# Substitutions in a nanobody against the RelE toxin

This site on RelE, the mRNA-degrading toxin of the RelBE toxin-antitoxin system from Actinomycetota, posed a problem of mixed chemistry. Nonpolar side chains on a strand and neighbouring helices lay among charged residues and exposed backbone groups. A binder had to cover the nonpolar surface without leaving polar groups buried and unpaired.

Target sequence: MSEERYELILTPPAIRAIQSALPESVAAAVVEFLTGALIENPHRVGKQLRRELGGIHSARRGTYRVLYRINEAQREVVVLRIEHRRDVYRPT

Starting nanobody (VHH) sequence: QVQLQESGGGLVQPGSSLRLSCAASGFTFDRYTNHWVRQAPGKGPEWVSSISDDGSTTNYATSVKGRFSISRDNPSKTLYLQMNSLRPEDSAVYYCARIVRVLGYPSDLGLLYRGQGTQVTVSS

All structures and binding effects described here were computed, and none was measured. Numbering is sequential along each chain and follows no antibody scheme.

In the starting design, the binder's CDR3 lay along target strand residues Glu7 to Leu10 and reached the helices, while CDR1 and CDR2 approached target Arg5. Each variant was compared with its parent, the best design up to that point.

## Tyr105Arg

The model suggested that Tyr105Arg left affinity for the target about where it was. The CDR3 tyrosine had rested against target Pro12, whereas arginine found no lasting partner. The ring contact therefore seemed to contribute little in this parent, which was retained.

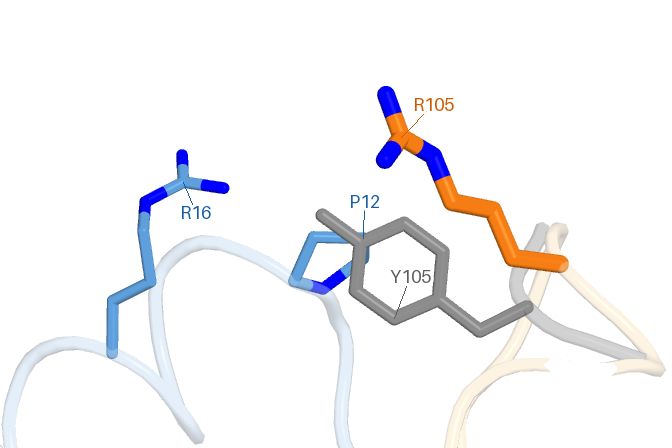
Tyr105Arg is shown near target Pro12 and Arg16, with the old side chain gray, the new one orange and target residues blue. Dashes in these pictures mark polar contacts in a single prediction; some don't hold up in repeat predictions, and the text doesn't count them.

## Arg101Trp

Introducing Arg101Trp lowered the binder's predicted affinity. This CDR3 arginine had formed salt bridges with target Glu7 and Glu76, lain against Ile9 and shared a backbone hydrogen bond with Leu10. The variant could not be placed reliably, plausibly because a bulky, neutral indole could not pair with the two carboxylates.

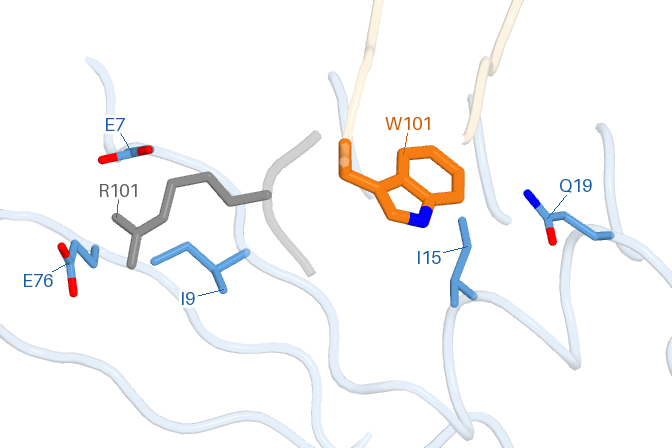
Arg101Trp is laid onto the parent's pose near target Glu7, Ile9 and Glu76.

## Arg101Val

With Arg101Val, the binder likely ranked below the parent, and its pose was uncertain. Valine suits strand geometry and could in principle have kept the backbone bond to target Leu10, but it lacked the reach and charge to engage Glu7 and Glu76. Losses with both a small and a large neutral residue pointed to the missing charge.

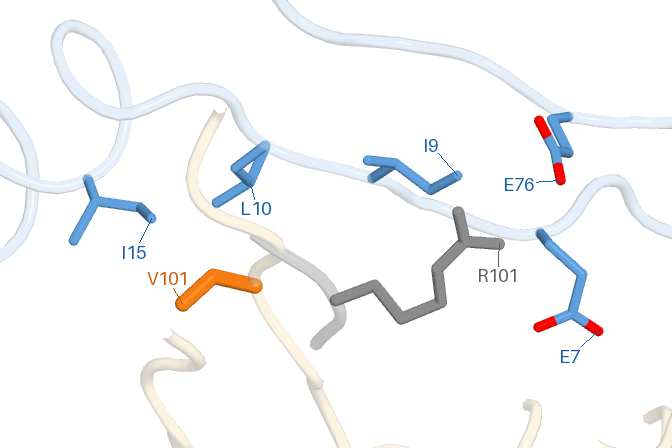
Arg101Val is shown with target Glu7, Ile9, Leu10 and Glu76.

## Val100Tyr + Arg101Tyr + Val102Met

Judged against the parent, Val100Tyr + Arg101Tyr + Val102Met diminished predicted binding. In CDR3, Val100 had touched target Leu8 and Leu10, and Val102 had touched Pro12 and Ile15. No dependable pose emerged once both were enlarged and the arginine between them was replaced. Losing its salt bridges might have been enough, so the effect of the added bulk remained unclear.

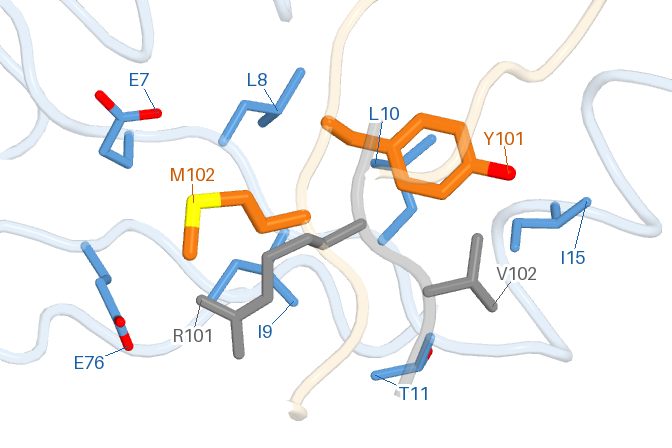
Arg101Tyr and Val102Met are shown with target residues Glu7 to Thr11, Ile15 and Glu76.

## Arg31Trp

The model suggested that Arg31Trp left affinity lower than before. The CDR1 arginine had formed a salt bridge with target Glu40 and a backbone hydrogen bond to target Arg5, despite their like charges. Tryptophan removed the charge behind both the attraction and the repulsion, and the binder's placement became uncertain. The attraction may have mattered more.

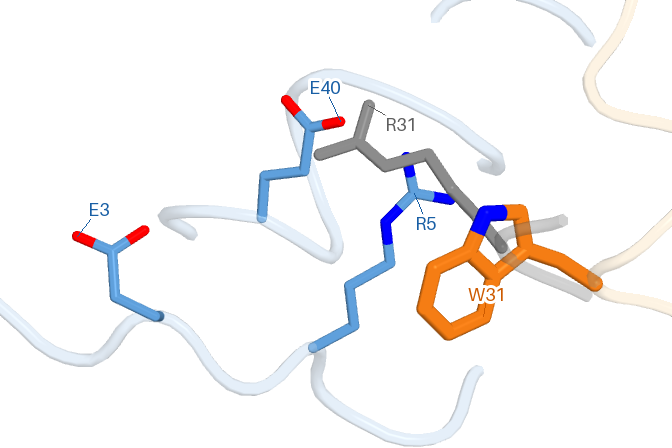
Arg31Trp is shown with target Glu3, Arg5 and Glu40.

## Val102Met

Introducing Val102Met alone lowered computed affinity. Valine had fitted against target Pro12 and Ile15, where the strand gave way to a helix, and the methionine variant had no well-defined pose. Since both residues are nonpolar, the longer, more flexible chain was probably the wrong shape for this corner.

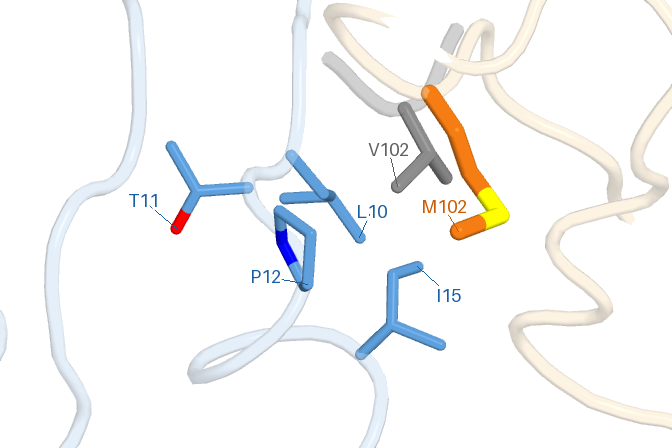
Val102Met is shown with target Leu10, Thr11, Pro12 and Ile15.

## Val102Ile

With Val102Ile, the binder was predicted to rank below the parent. Isoleucine kept valine's branching and added only a methylene group, yet the contacts with target Pro12 and Ile15 could no longer be modelled with confidence. This suggested very little spare room.

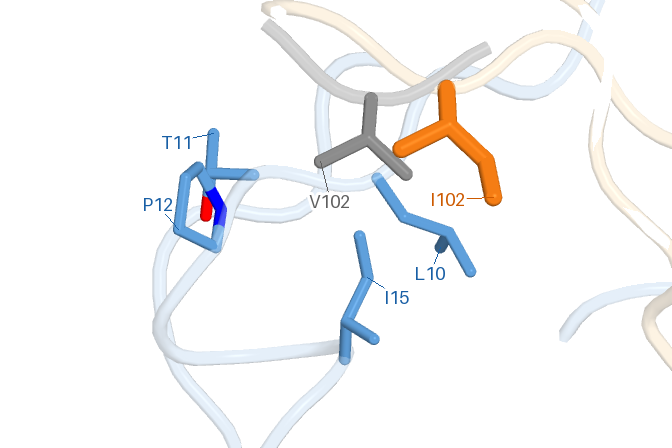
Val102Ile is shown with target Leu10, Thr11, Pro12 and Ile15.

## Asp53Thr + Val100Leu + Leu111Gln

Relative to the parent, Asp53Thr + Val100Leu + Leu111Gln weakened modelled binding. The substitutions removed the CDR2 carboxylate that had paired with target Arg5, lengthened the side chain against Leu8 and Leu10, and put a polar residue where the CDR3 backbone had bonded to Gln19. The pose was unresolved, and no single substitution could be blamed.

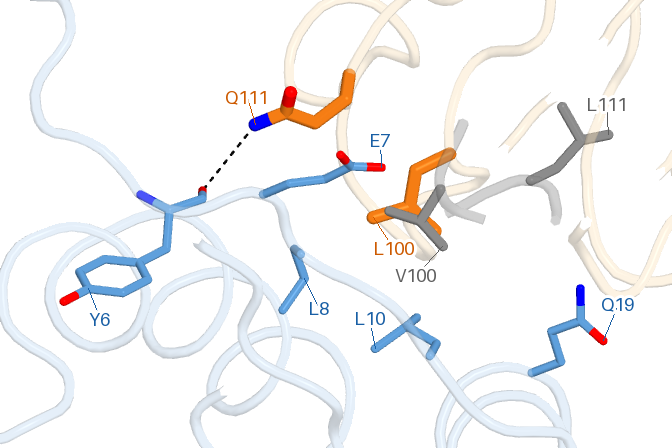
Val100Leu and Leu111Gln are shown with target Leu8, Leu10 and Gln19.

## Leu111Phe

The model suggested that Leu111Phe left affinity higher than before, and this variant became the parent. Both leucine and phenylalanine bonded to target Gln19 through the CDR3 backbone, so the contacts at this position did not explain the gain. Nearby, binder Val102 now also touched target Leu10 and Thr11, and binder Leu112 lay against Val31 instead of Ile18. The ring may have helped the loop settle differently.

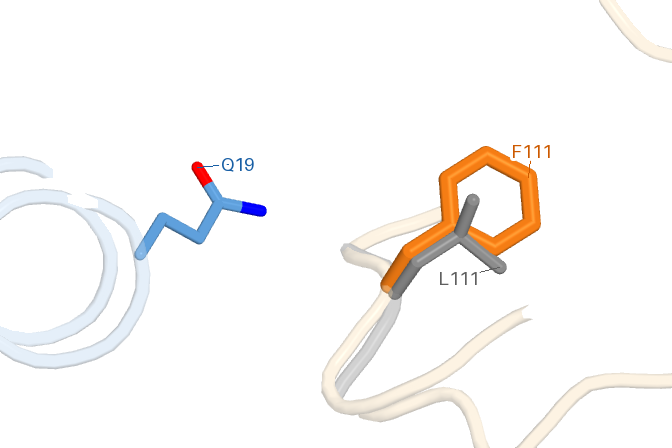
Leu111Phe is shown with target Gln19.

## Arg31Tyr + Leu103Pro + Phe111Leu

Introducing Arg31Tyr + Leu103Pro + Phe111Leu sharply lowered predicted affinity and left no trustworthy pose. Leu103 in CDR3 had covered target Ile9 and shared a backbone hydrogen bond with Leu10. Proline, with its constrained backbone and no amide hydrogen, could have disrupted that pairing. However, the variant also gave up the charge facing target Glu40 and the favourable phenylalanine.

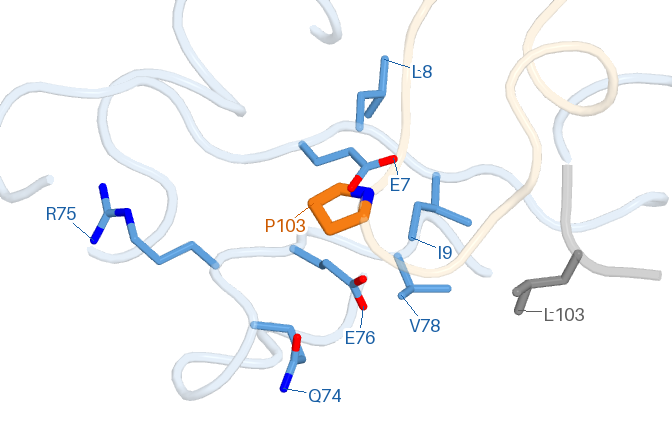
Leu103Pro is laid onto the parent's pose near target Glu7, Ile9, Glu76 and Val78.

## Arg98Gln + Arg101Phe + Val102Asn

With Arg98Gln + Arg101Phe + Val102Asn, the binder likely ranked far below the parent. Arg98 in CDR3 had leaned on target Thr35, Arg101 had bridged Glu7 and Glu76, and Val102 had occupied the largely nonpolar corner by Pro12. The model could not settle on a placement. Lost charge pairing and an amide in that corner were both plausible causes.

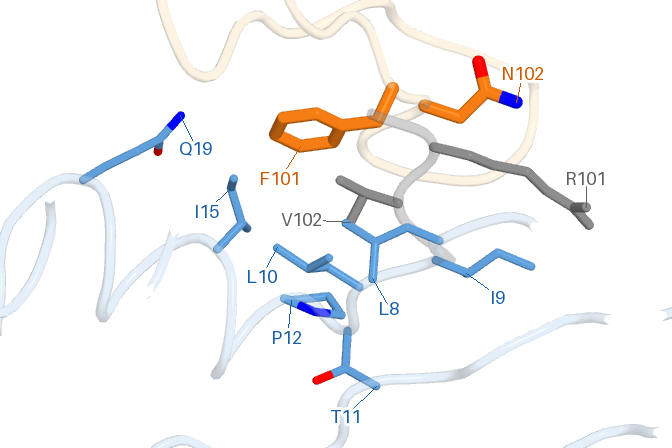
Arg101Phe and Val102Asn are laid onto the parent's pose near target Ile9, Leu10, Pro12 and Ile15.

## Val102Ile + Leu103Trp + Tyr113Val

Judged against the parent, Val102Ile + Leu103Trp + Tyr113Val greatly diminished computed binding. Two CDR3 side chains along the target strand grew, while the ring that had met target Val31 was removed. Isoleucine had already been unfavourable alone, but without a reliable pose the share of the other substitutions was unknown.

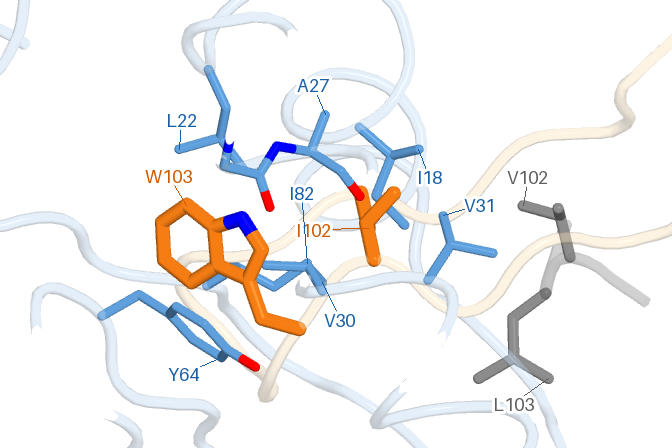
Leu103Trp and Val102Ile are laid onto the parent's pose, with target Ile18, Leu22, Val30 and Val31 among the residues drawn.

## Val102Ala

The model suggested that Val102Ala left affinity far lower than before. Valine had contacted target Leu10, Thr11, Pro12 and Ile15, and removing its two methyl groups left the pose in doubt. Alanine probably underfilled a space that methionine and isoleucine had overfilled.

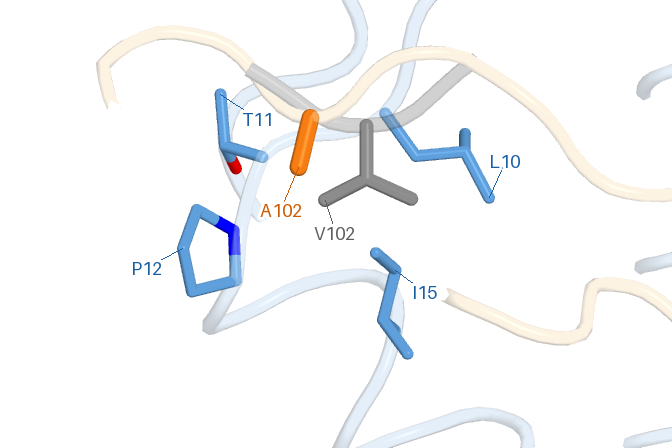
Val102Ala is shown with target Leu10, Thr11, Pro12 and Ile15.

## Phe27His + Leu112Tyr + Tyr113Arg

Introducing Phe27His + Leu112Tyr + Tyr113Arg greatly reduced expected affinity. Phe27 in CDR1 had only grazed target Glu32, whereas Leu112 and Tyr113 in CDR3 had both covered Val31. No clear binding mode remained. A larger phenol and a charged group may have suited that nonpolar helix surface poorly, although neither was tested alone.

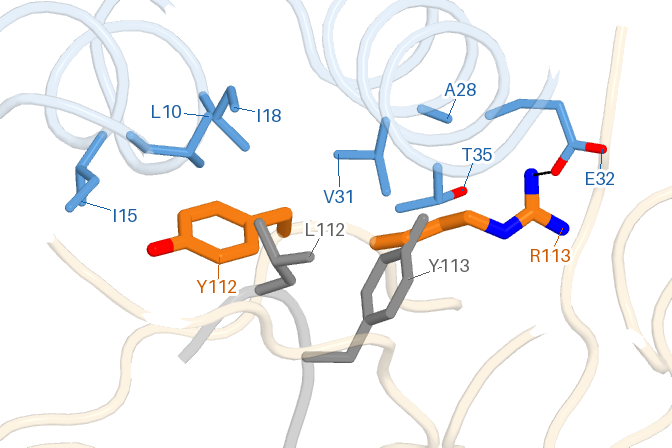
Leu112Tyr and Tyr113Arg are shown with target Ile18, Ala28, Val31 and Glu32.

## Arg31Asp

With Arg31Asp, the binder was predicted to rank below the parent. Reversing the charge relieved the repulsion from target Arg5, but aspartate only brushed that residue and the salt bridge to Glu40 was lost. As with tryptophan, the binder appeared to surrender an attraction without gaining a replacement.

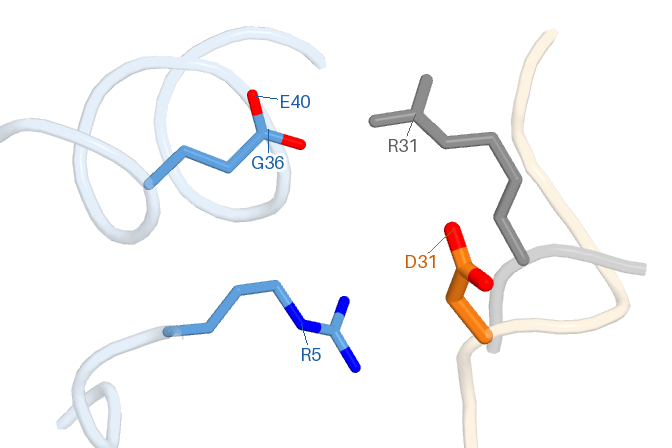
Arg31Asp is shown with target Arg5, Gly36 and Glu40.

## Arg101Met

Compared with the parent, Arg101Met conferred much weaker predicted binding, with no secure placement. Methionine could mimic the nonpolar stem that arginine had laid against target Ile9, but not the charged tip that reached Glu7 and Glu76. This strengthened the inference that the position needed a positive charge.

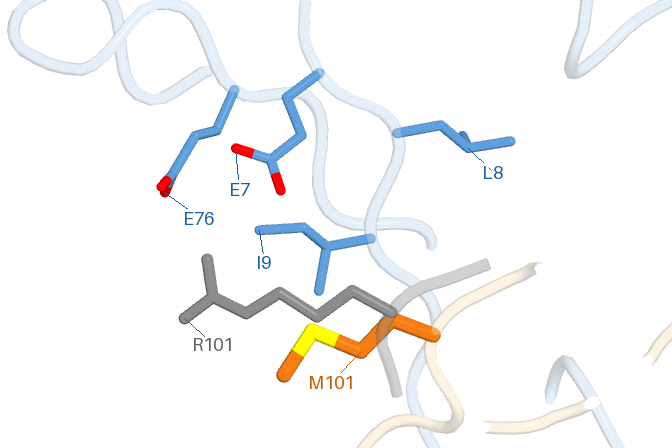
Arg101Met is laid onto the parent's pose near target Glu7, Leu8, Ile9 and Glu76.

## Tyr32Thr + Val102Ile + Leu112Phe

The model suggested that Tyr32Thr + Val102Ile + Leu112Phe left affinity far below the parent's. Tyr32 in CDR1 had touched and hydrogen-bonded to target Thr35, which the shorter threonine might not have reached, and phenylalanine added bulk where leucine had met Val31. The pose was uncertain, and the previously unfavourable Val102Ile obscured the effects of the other two.

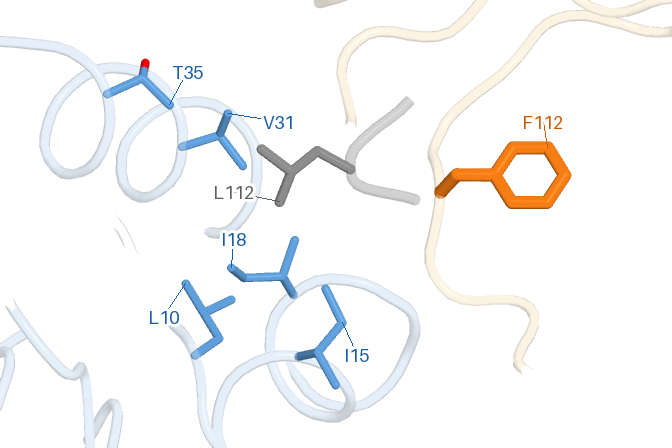
Leu112Phe is laid onto the parent's pose near target Ile15, Ile18, Val31 and Thr35.

## Asn34Met + Leu103Glu + Ser107Asn

Introducing Asn34Met + Leu103Glu + Ser107Asn greatly raised predicted affinity, and all three were carried forward. Glu103 kept leucine's contact with target Ile9 and its backbone bond to Leu10. Neither position 34 in CDR1 nor position 107 in CDR3 held a persistent target contact before or after.

Elsewhere, binder Arg98 gained a salt bridge with target Glu32 and lost its packing against Thr35, while binder Tyr105 reached Ile15. Binder Arg31 lost both its salt bridge to Glu40 and its unfavourable proximity to Arg5. The substitutions may have acted indirectly by repositioning the loops, but none could be credited individually.

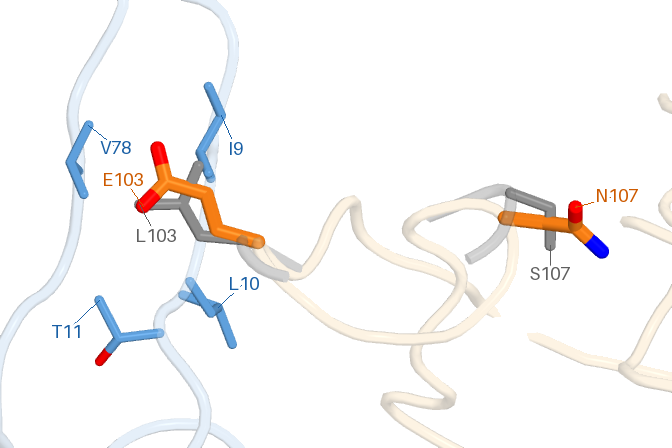
Leu103Glu and Ser107Asn are shown with target Ile9, Leu10, Thr11 and Val78.

## Asn34Met + Leu103Glu + Ser107Asn + Leu111Phe

The best design overall carried these four substitutions. It was predicted to bind far better than the starting nanobody, and its interface was modelled with confidence.

Final sequence: QVQLQESGGGLVQPGSSLRLSCAASGFTFDRYTMHWVRQAPGKGPEWVSSISDDGSTTNYATSVKGRFSISRDNPSKTLYLQMNSLRPEDSAVYYCARIVRVEGYPNDLGFLYRGQGTQVTVSS

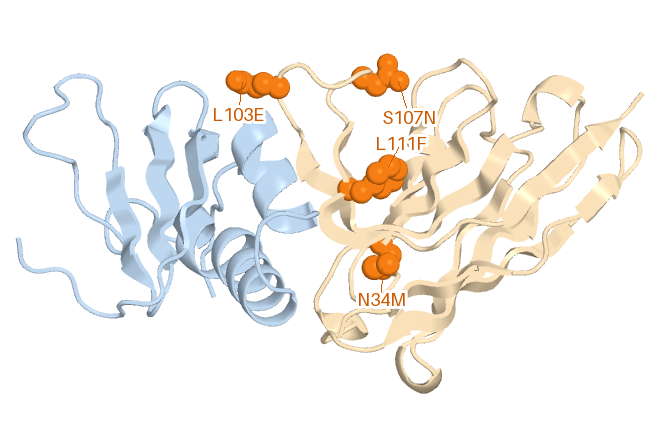
The final complex is shown with the target pale blue, the binder pale orange and the side chains that differ from the start as orange spheres.

The predictions favoured a CDR3 paired with the backbone of target Leu10 through binder positions 101 and 103. The clearest side-chain preferences were arginine at 101, reaching target Glu7 and Glu76, and valine at 102, fitted against Leu10, Pro12 and Ile15. Position 103 kept its contacts as either leucine or glutamate. Phenylalanine was preferred to leucine at 111, and Met34, Glu103 and Asn107 were supported only as a set.

Around this core, the favoured design covered target Leu8 and Leu10 with Val100, and target Val31 with Leu112 and Tyr113. Binder Tyr32 and Arg98 supplied polar partners for target Glu32, and Arg98 also hydrogen-bonded to Thr35. These binder positions were changed only in combinations, so their individual needs remained less certain. Arg31 was preferred to tryptophan or aspartate while it paired with target Glu40, although the final interface did without that bridge.

The predictions argued most consistently against neutral residues at binder position 101 and against enlarging or shrinking the valine at 102.